An arginine stood at the rim of a largely hydrophobic helical surface, offering a binder both a positive charge and a long aliphatic stalk. That surface belonged to the target, an RNA polymerase sigma-70 factor of expansion family 1 from Bacteroidales.

The target sequence was: MQKENDTLLVAKLREGNKFAFEALYEKYSARLYNTIVLLVYDKSLAKDITQSSFMTIWEKRSNLDTEKSFPAYLCTIARNMVYKETERRLLHNKFVENKLKTEAEAIEEDTMDMDVSIIEKQIEQLLQSLPEVSREVFQLKRAGKLSNKEIASQLDLTERAVEAHFYRTMKLLKEELRKFIMLFLSFYFLNNC

The starting design, a 63-residue minibinder with two helices, was: MEFDKILKKIAKFIRLIIKISEKQKKIKSKKKSEIDKDEKDELKSLIALLPKVFREIINYLQK

This is the structural model for those sequences.
Amino acid sequence: MQKENDTLLVAKLREGNKFAFEALYEKYSARLYNTIVLLVYDKSLAKDITQSSFMTIWEKRSNLDTEKSFPAYLCTIARNMVYKETERRLLHNKFVENKLKTEAEAIEEDTMDMDVSIIEKQIEQLLQSLPEVSREVFQLKRAGKLSNKEIASQLDLTERAVEAHFYRTMKLLKEELRKFIMLFLSFYFLNNC
Amino acid sequence: MEFDKILKKIAKFIRLIIKISEKQKKIKSKKKSEIDKDEKDELKSLIALLPKVFREIINYLQK
């Protein structure tokens, strides 16, 4: 789950290395932000909490423990800020609690549609970092209206190239989704997060 | 598309985890004599759903 790269980066961050701080920020900030948006449904607040969480990491960098999970520690800081900001809404929100209780047998709500939209935005951010052709192939394949032959003709590609672009993009998306799920689990269950 | 279905399953998994976490907090904040049998049984039924939903998601993501 955690990579040895975090151990080295955390050790350097503890010593005040700004490059190590930037690397950890680039590795975790987007996934942390998207996790927080699912909890607060407020993009501005989620951005503020994400930035404040990393500021706290920097301020307390001398206390970092290289033998403990960095994402778990980050999640603990962020969770406390979410808790502080939404204490009444998260702990005493009877509407949301009752809705989830009623839906224990069927979890299909307006909240689920909003959650899918937030997860979708995580995916779109990855897609924007890819070559335009790979993004276009993925979008056409996802729409499901065209065969590989038709997509190849439309984009001036071979069918083999269409397949290669889609396979590579899907592999990247699946790995990103897996990382997002693992960060979320770390937020709630792993290492007292 | 099957991809869109997996996104919905991930959202369901996330809400299930949040609901379980909130119920565990609520039960931990109560004295043993105050813990309702129905609350404990409901928590157990929610936890029982986790492995099935998680397995479906992970199987797709590993293909």

All structures and binding effects here were computed, not measured, and may be mistaken. Every substitution was made in the binder, and each mutant was compared with the parent sequence, the best design up to that point.

The first mutant carried histidine in place of both Leu16, which grazed target Ile107, and Tyr60, which lay against target Lys174 and made a backbone hydrogen bond to it. Predicted binding was greatly reduced. No reliable bound arrangement emerged, and the loss of tyrosine packing was one possible cause.

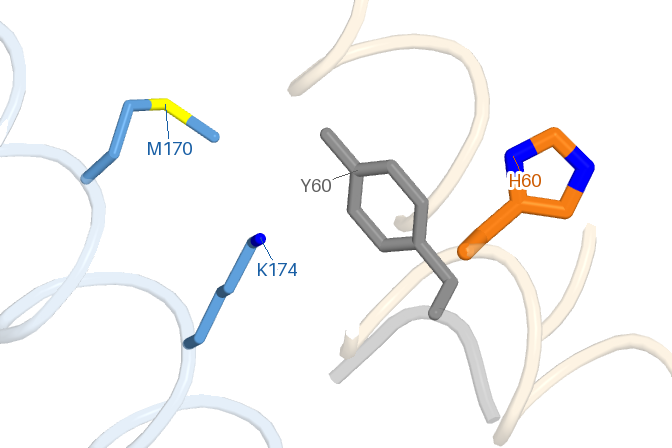
Histidine in place of Tyr60, near target Met170 and Lys174, with the old side chain gray, the new one orange and target residues blue. The close-ups each come from a single predicted structure, whose polar contacts are dashed; only those that persist from model to model count as bonds in the text.

Next came tyrosine in place of Leu7 and Leu61, and glutamine in place of Leu46. Leu7 had touched target Ile123 and Leu177, Leu61 had touched target Lys174, Leu177 and Arg178, and Leu46 had no regular partner. Predicted binding was sharply reduced, and the binder could not be placed with confidence. A bulky phenol may have crowded position 7.

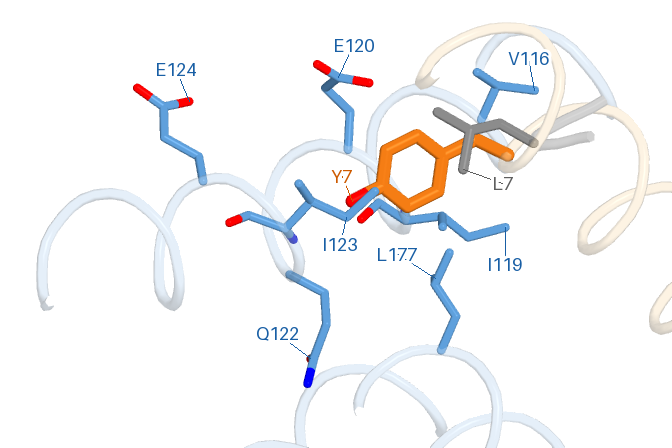
Tyrosine in place of Leu7, among target Ile119, Glu120, Ile123 and Leu177.

Tyrosine in place of Phe13, which rested on target Ile181 and Leu185, was paired with phenylalanine in place of Lys19, which brushed target Glu103. The pair greatly reduced predicted binding. The binder shifted, and although Phe19 reached target Met112, Tyr13 held no lasting contact. Its hydroxyl was perhaps unwelcome on an aliphatic patch.

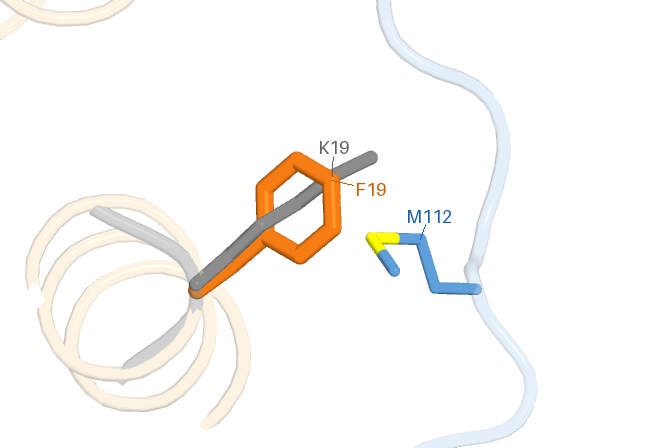
Phenylalanine in place of Lys19, beside target Met112.

Another mutant had tryptophan in place of Ala11, valine in place of Lys12 and glutamate in place of Ile17. On the target, the alanine had met Asp115, the lysine Ile107 and Met112, and the isoleucine Phe184, Tyr188 and Phe189. Predicted binding was severely reduced, with no dependable model of the complex. Extra bulk at position 11 and a charge facing aromatic rings were both plausible causes.

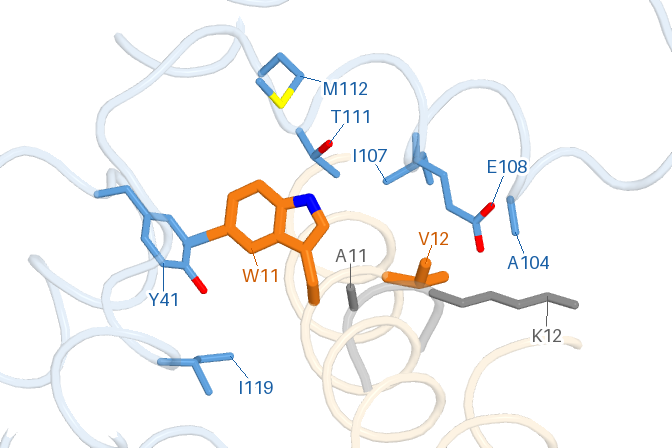
Tryptophan in place of Ala11 and valine in place of Lys12, near target Ile107, Met112 and Ile119.

Serine in place of Phe54, a neighbor of target Leu185, came with phenylalanine in place of Lys26 and arginine in place of Glu42, neither in steady contact. Predicted binding was reduced. Ser54 still reached target Leu185 in a shifted complex, but probably buried less nonpolar surface than the ring had.

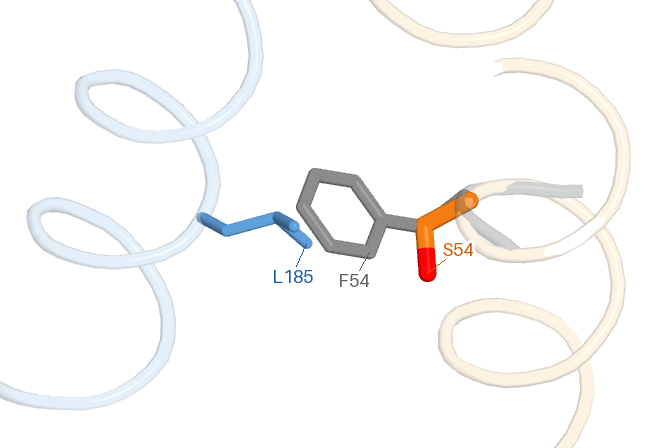
Serine in place of Phe54, beside target Leu185.

Tyrosine in place of Leu61 returned, now with leucine in place of Lys19 and tyrosine in place of Glu42. Of these, only Leu61 had made firm contacts, with target Lys174, Leu177 and Arg178. Predicted binding was greatly reduced. Tyr61 kept those partners and added target Ile181 as the binder moved, so the contacts did not explain the loss.

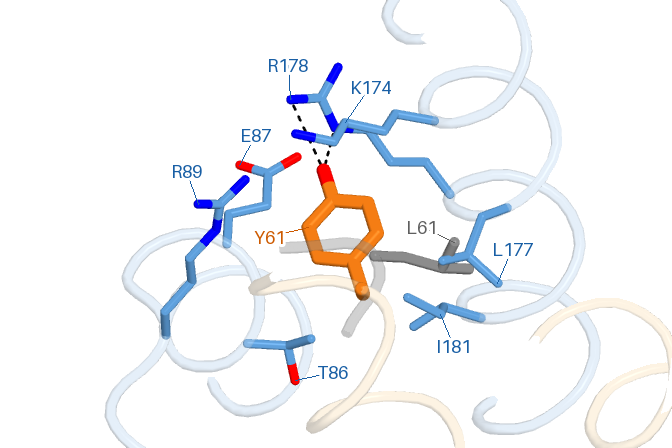
Tyrosine in place of Leu61, near target Lys174, Leu177, Arg178 and Ile181.

Lysine in place of Phe3 was combined with asparagine in place of Lys63. Phe3 had nestled among target Ile123, Phe138, Arg142, Met170 and Leu177, while the Lys63 backbone hydrogen-bonded to target Lys174. There was a large reduction in predicted binding, and no convincing complex formed. A positive charge likely suited neither the oily pocket nor the arginine at its rim.

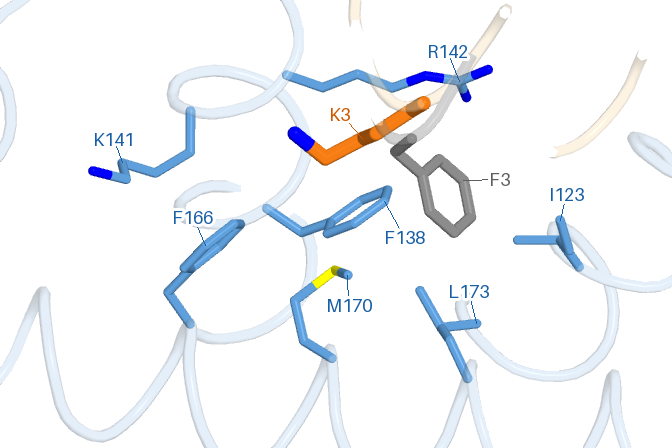
Lysine in place of Phe3, among target Ile123, Phe138, Arg142 and Met170.

Alanine in place of Leu16 and glutamate in place of Leu49 altered residues that only skimmed target Ile107 and Ala104, respectively. Predicted binding was essentially unchanged. The binder shifted and neither new residue held a contact, suggesting that these glancing interactions had contributed little.

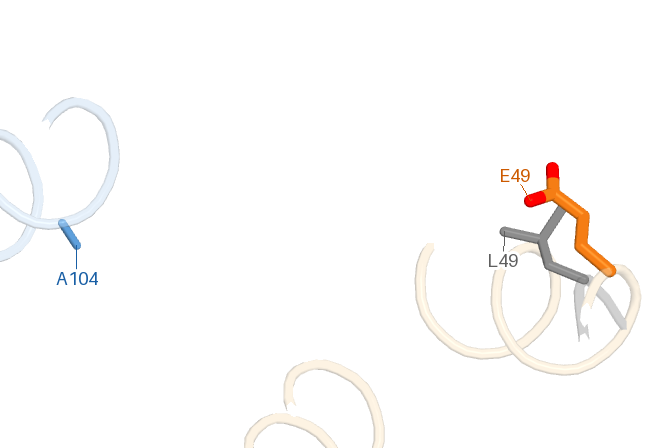
Glutamate in place of Leu49, near target Ala104.

Methionine in place of Phe3, in the pocket by target Phe138, accompanied leucine in place of Ile57, which grazed target Ile181. Predicted binding was strongly reduced, and the binder's placement became uncertain. The pocket may have needed a rigid ring as well as hydrophobicity, though position 57 could have contributed.

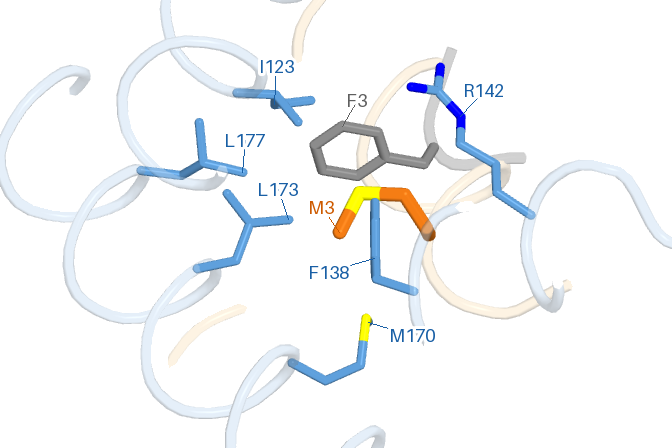
Methionine in place of Phe3, among target Ile123, Phe138, Met170 and Leu177.

The following mutant had valine in place of both Phe13, which sat on target Ile181 and Leu185, and Ile18, which met target Leu39 and Phe184. Predicted binding was reduced by a wide margin. The binder moved and neither valine stayed in contact, probably because both were too short to reach these hydrophobic partners.

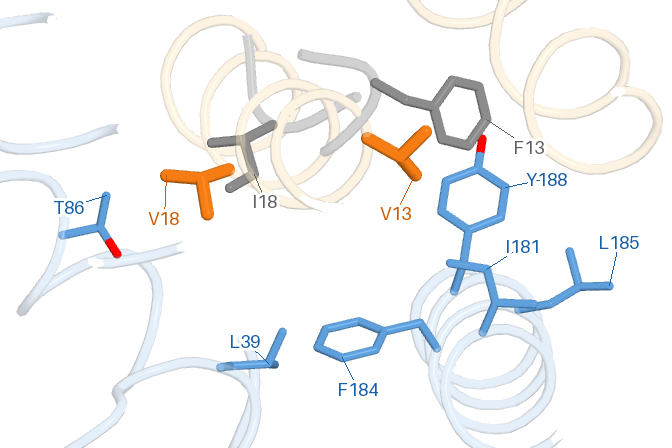
Valine in place of Ile18 and Phe13, near target Leu39, Ile181, Phe184 and Leu185.

Arginine in place of Ala48 and tyrosine in place of Arg55 changed two second-helix positions that lacked steady contacts. Predicted binding was improved, and this mutant became the parent sequence. Tyr55 lay against target Val40 and Thr86 and hydrogen-bonded to the Val40 backbone, whereas Arg48 merely brushed target Leu100. Binder Leu50 also gained target Leu39. The tyrosine may have helped, since a phenol can bury its ring while satisfying a backbone polar group, but neither substitution was tested alone.

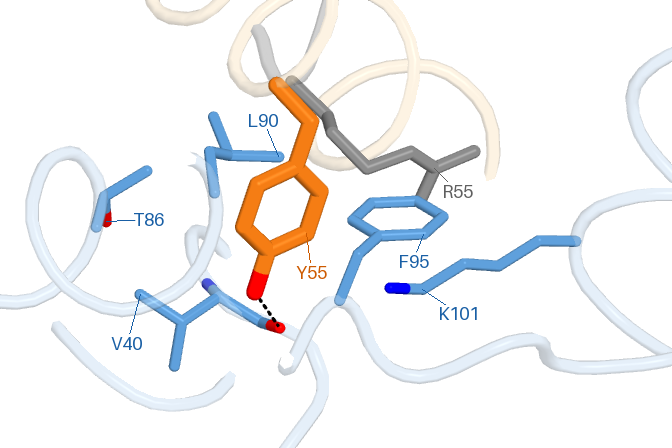
Tyrosine in place of Arg55, near target Val40, Thr86 and Leu90.

The new parent received tyrosine in place of Lys12, histidine in place of Ile47 and alanine in place of Gln62. By this stage Lys12 only skimmed target Glu108 and Met114, while Ile47 rested on target Leu38 and Gln62 on target Leu91. Together they improved predicted binding, and all three were carried forward. Tyr12 settled against target Ile107, Asp110, Thr111 and Met114 and hydrogen-bonded to the aspartate. His47 kept target Leu38, Ala62 added target Glu87, and binder Lys8 gained a hydrogen bond to the backbone of target Met112. A closer fit to this junction of helix and loop on the target was a plausible source of the gain.

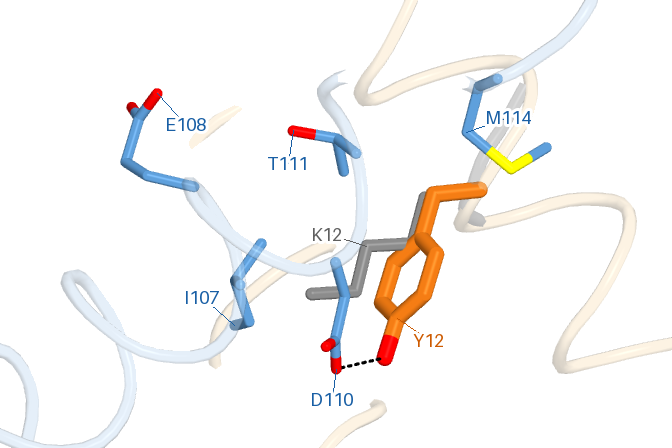
Tyrosine in place of Lys12, among target Ile107, Asp110, Thr111 and Met114.

Glutamate in place of Asp4, the salt-bridge partner of target Arg142, came with serine in place of Asn59 and phenylalanine in place of Lys63, which lightly touched target Leu90 and Lys174, respectively. Predicted binding remained about unchanged. Glu4 preserved the salt bridge but approached target Glu120, while Phe63 found target Leu90 and Leu91. Repulsion between the acids may have offset the added packing.

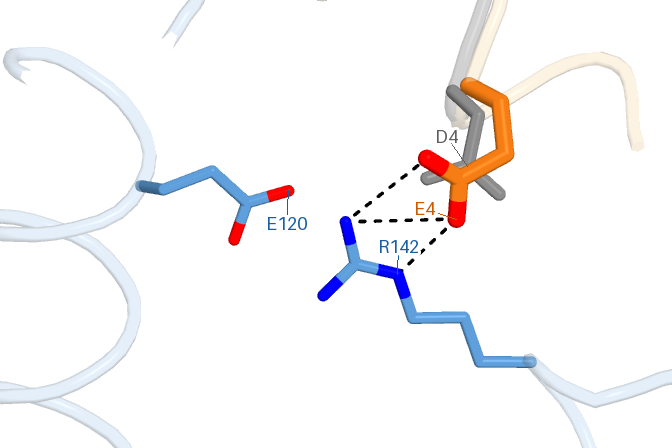
Glutamate in place of Asp4, near target Glu120 and Arg142.

At the amino terminus, glutamine in place of Met1 was paired with tryptophan in place of Phe3. Met1 had lain on target Arg142 and Phe166, and Phe3 had occupied the adjoining pocket. This left predicted binding effectively unchanged. Gln1 only grazed target Arg142 and Ala143, but Trp3 retained every partner of the phenylalanine, consistent with a pocket that accepted either aromatic ring.

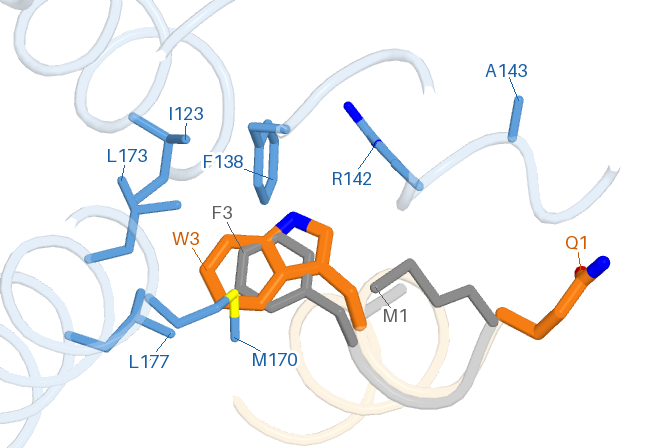
Tryptophan in place of Phe3 and glutamine in place of Met1, near target Ile123, Phe138, Arg142 and Met170.

Another mutant combined leucine in place of Ile14, serine in place of Pro51 and methionine in place of Ile58. On the target, Ile14 had met Phe180 and Phe184, Pro51 had met Leu39 and Tyr41, and Ile58 had met Tyr83, Thr86, Glu87 and Leu90. Predicted binding was improved, making this the parent sequence. Leu14 touched target Phe184 and Phe187, Ser51 hydrogen-bonded to the backbone of target Leu39, and Met58 kept its predecessor's partners except Leu90. The salt bridge to target Glu108 passed from binder Lys9 to Lys5, and binder Tyr12 lost its hydrogen bond. The new bond to the backbone and the removal of a proline from a helix could both have helped, although the three substitutions were not separated.

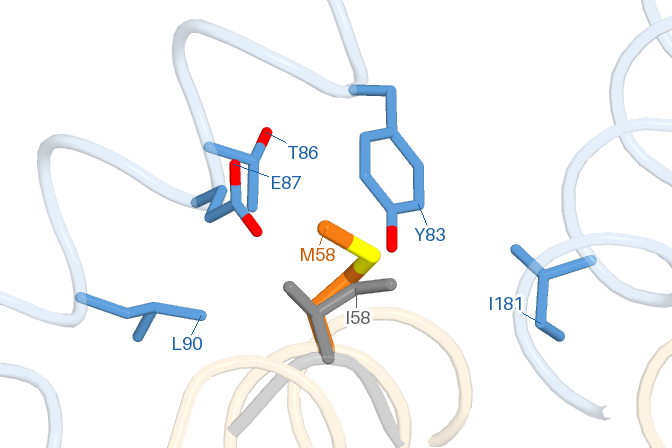
Methionine in place of Ile58, near target Tyr83, Thr86, Glu87 and Leu90.

Valine in place of Ile10 was joined by glutamate in place of Arg48 and tryptophan in place of Asn59. Ile10 had contacted target Ile119, Leu177, Ile181 and Phe184, the Arg48 backbone had hydrogen-bonded to target Tyr41, and Asn59 had skimmed target Leu90, Glu97 and Leu100. Predicted binding was roughly unchanged. Val10 lost target Leu177 while Trp59 pressed more closely on the asparagine's neighbors, perhaps an even trade. Glu48 kept the backbone bond despite the reversed charge.

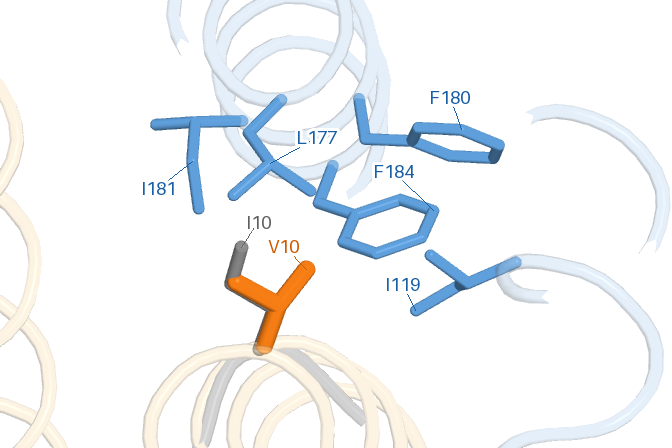
Valine in place of Ile10, among target Ile119, Leu177, Ile181 and Phe184.

Along the first helix came isoleucine in place of Leu7, glycine in place of Leu14 and isoleucine in place of Ser21. Leu7 had touched target Val116 and Leu177, Leu14 target Phe184 and Phe187, and Ser21 target Asn191. Predicted binding came out about unchanged. Ile7 turned to target Ile119 and Glu120, Gly14 scarcely reached target Phe184, and Ile21 added target Phe187, possibly compensating for the missing leucine side chain.

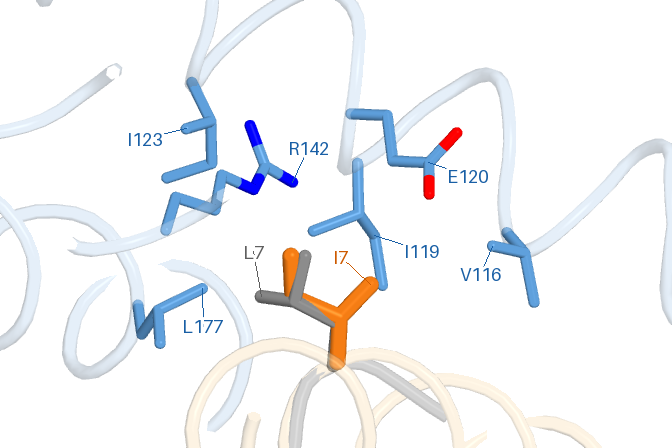
Isoleucine in place of Leu7, near target Val116, Ile119, Glu120 and Leu177.

The best design overall therefore carried Tyr12, Leu14, His47, Arg48, Ser51, Tyr55, Met58 and Ala62. Its predicted binding was greatly improved over the start, and its interface was modelled with confidence.

Its sequence was: MEFDKILKKIAYFLRLIIKISEKQKKIKSKKKSEIDKDEKDELKSLHRLLSKVFYEIMNYLAK

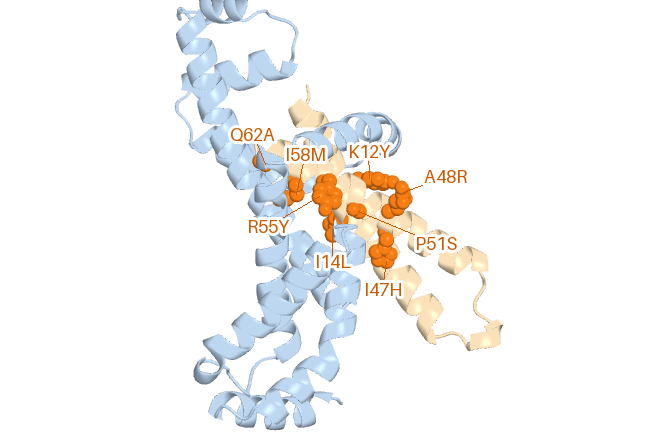
The whole final complex, with the target pale blue, the binder pale orange and the side chains that differ from the start as orange spheres.

For this target, the predictions favored an aromatic anchor, phenylalanine or tryptophan, at binder position 3, with an acid at position 4 facing target Arg142. They favored a hydrophobic stripe along the first helix, with aliphatic residues at 7, 10 and 17 and phenylalanine at 13. On the second helix they favored Phe54, Tyr60 and Leu61. The predicted gains came with side chains that combined packing and hydrogen bonding, namely tyrosine at 12 and 55 and serine at 51, though always alongside other substitutions. With the same caveat, the predictions argued against charge at 3 or 17, methionine at 3, bulky rings at 7, 11 or 61, tyrosine at 13, and smaller side chains at 13, 18 or 54.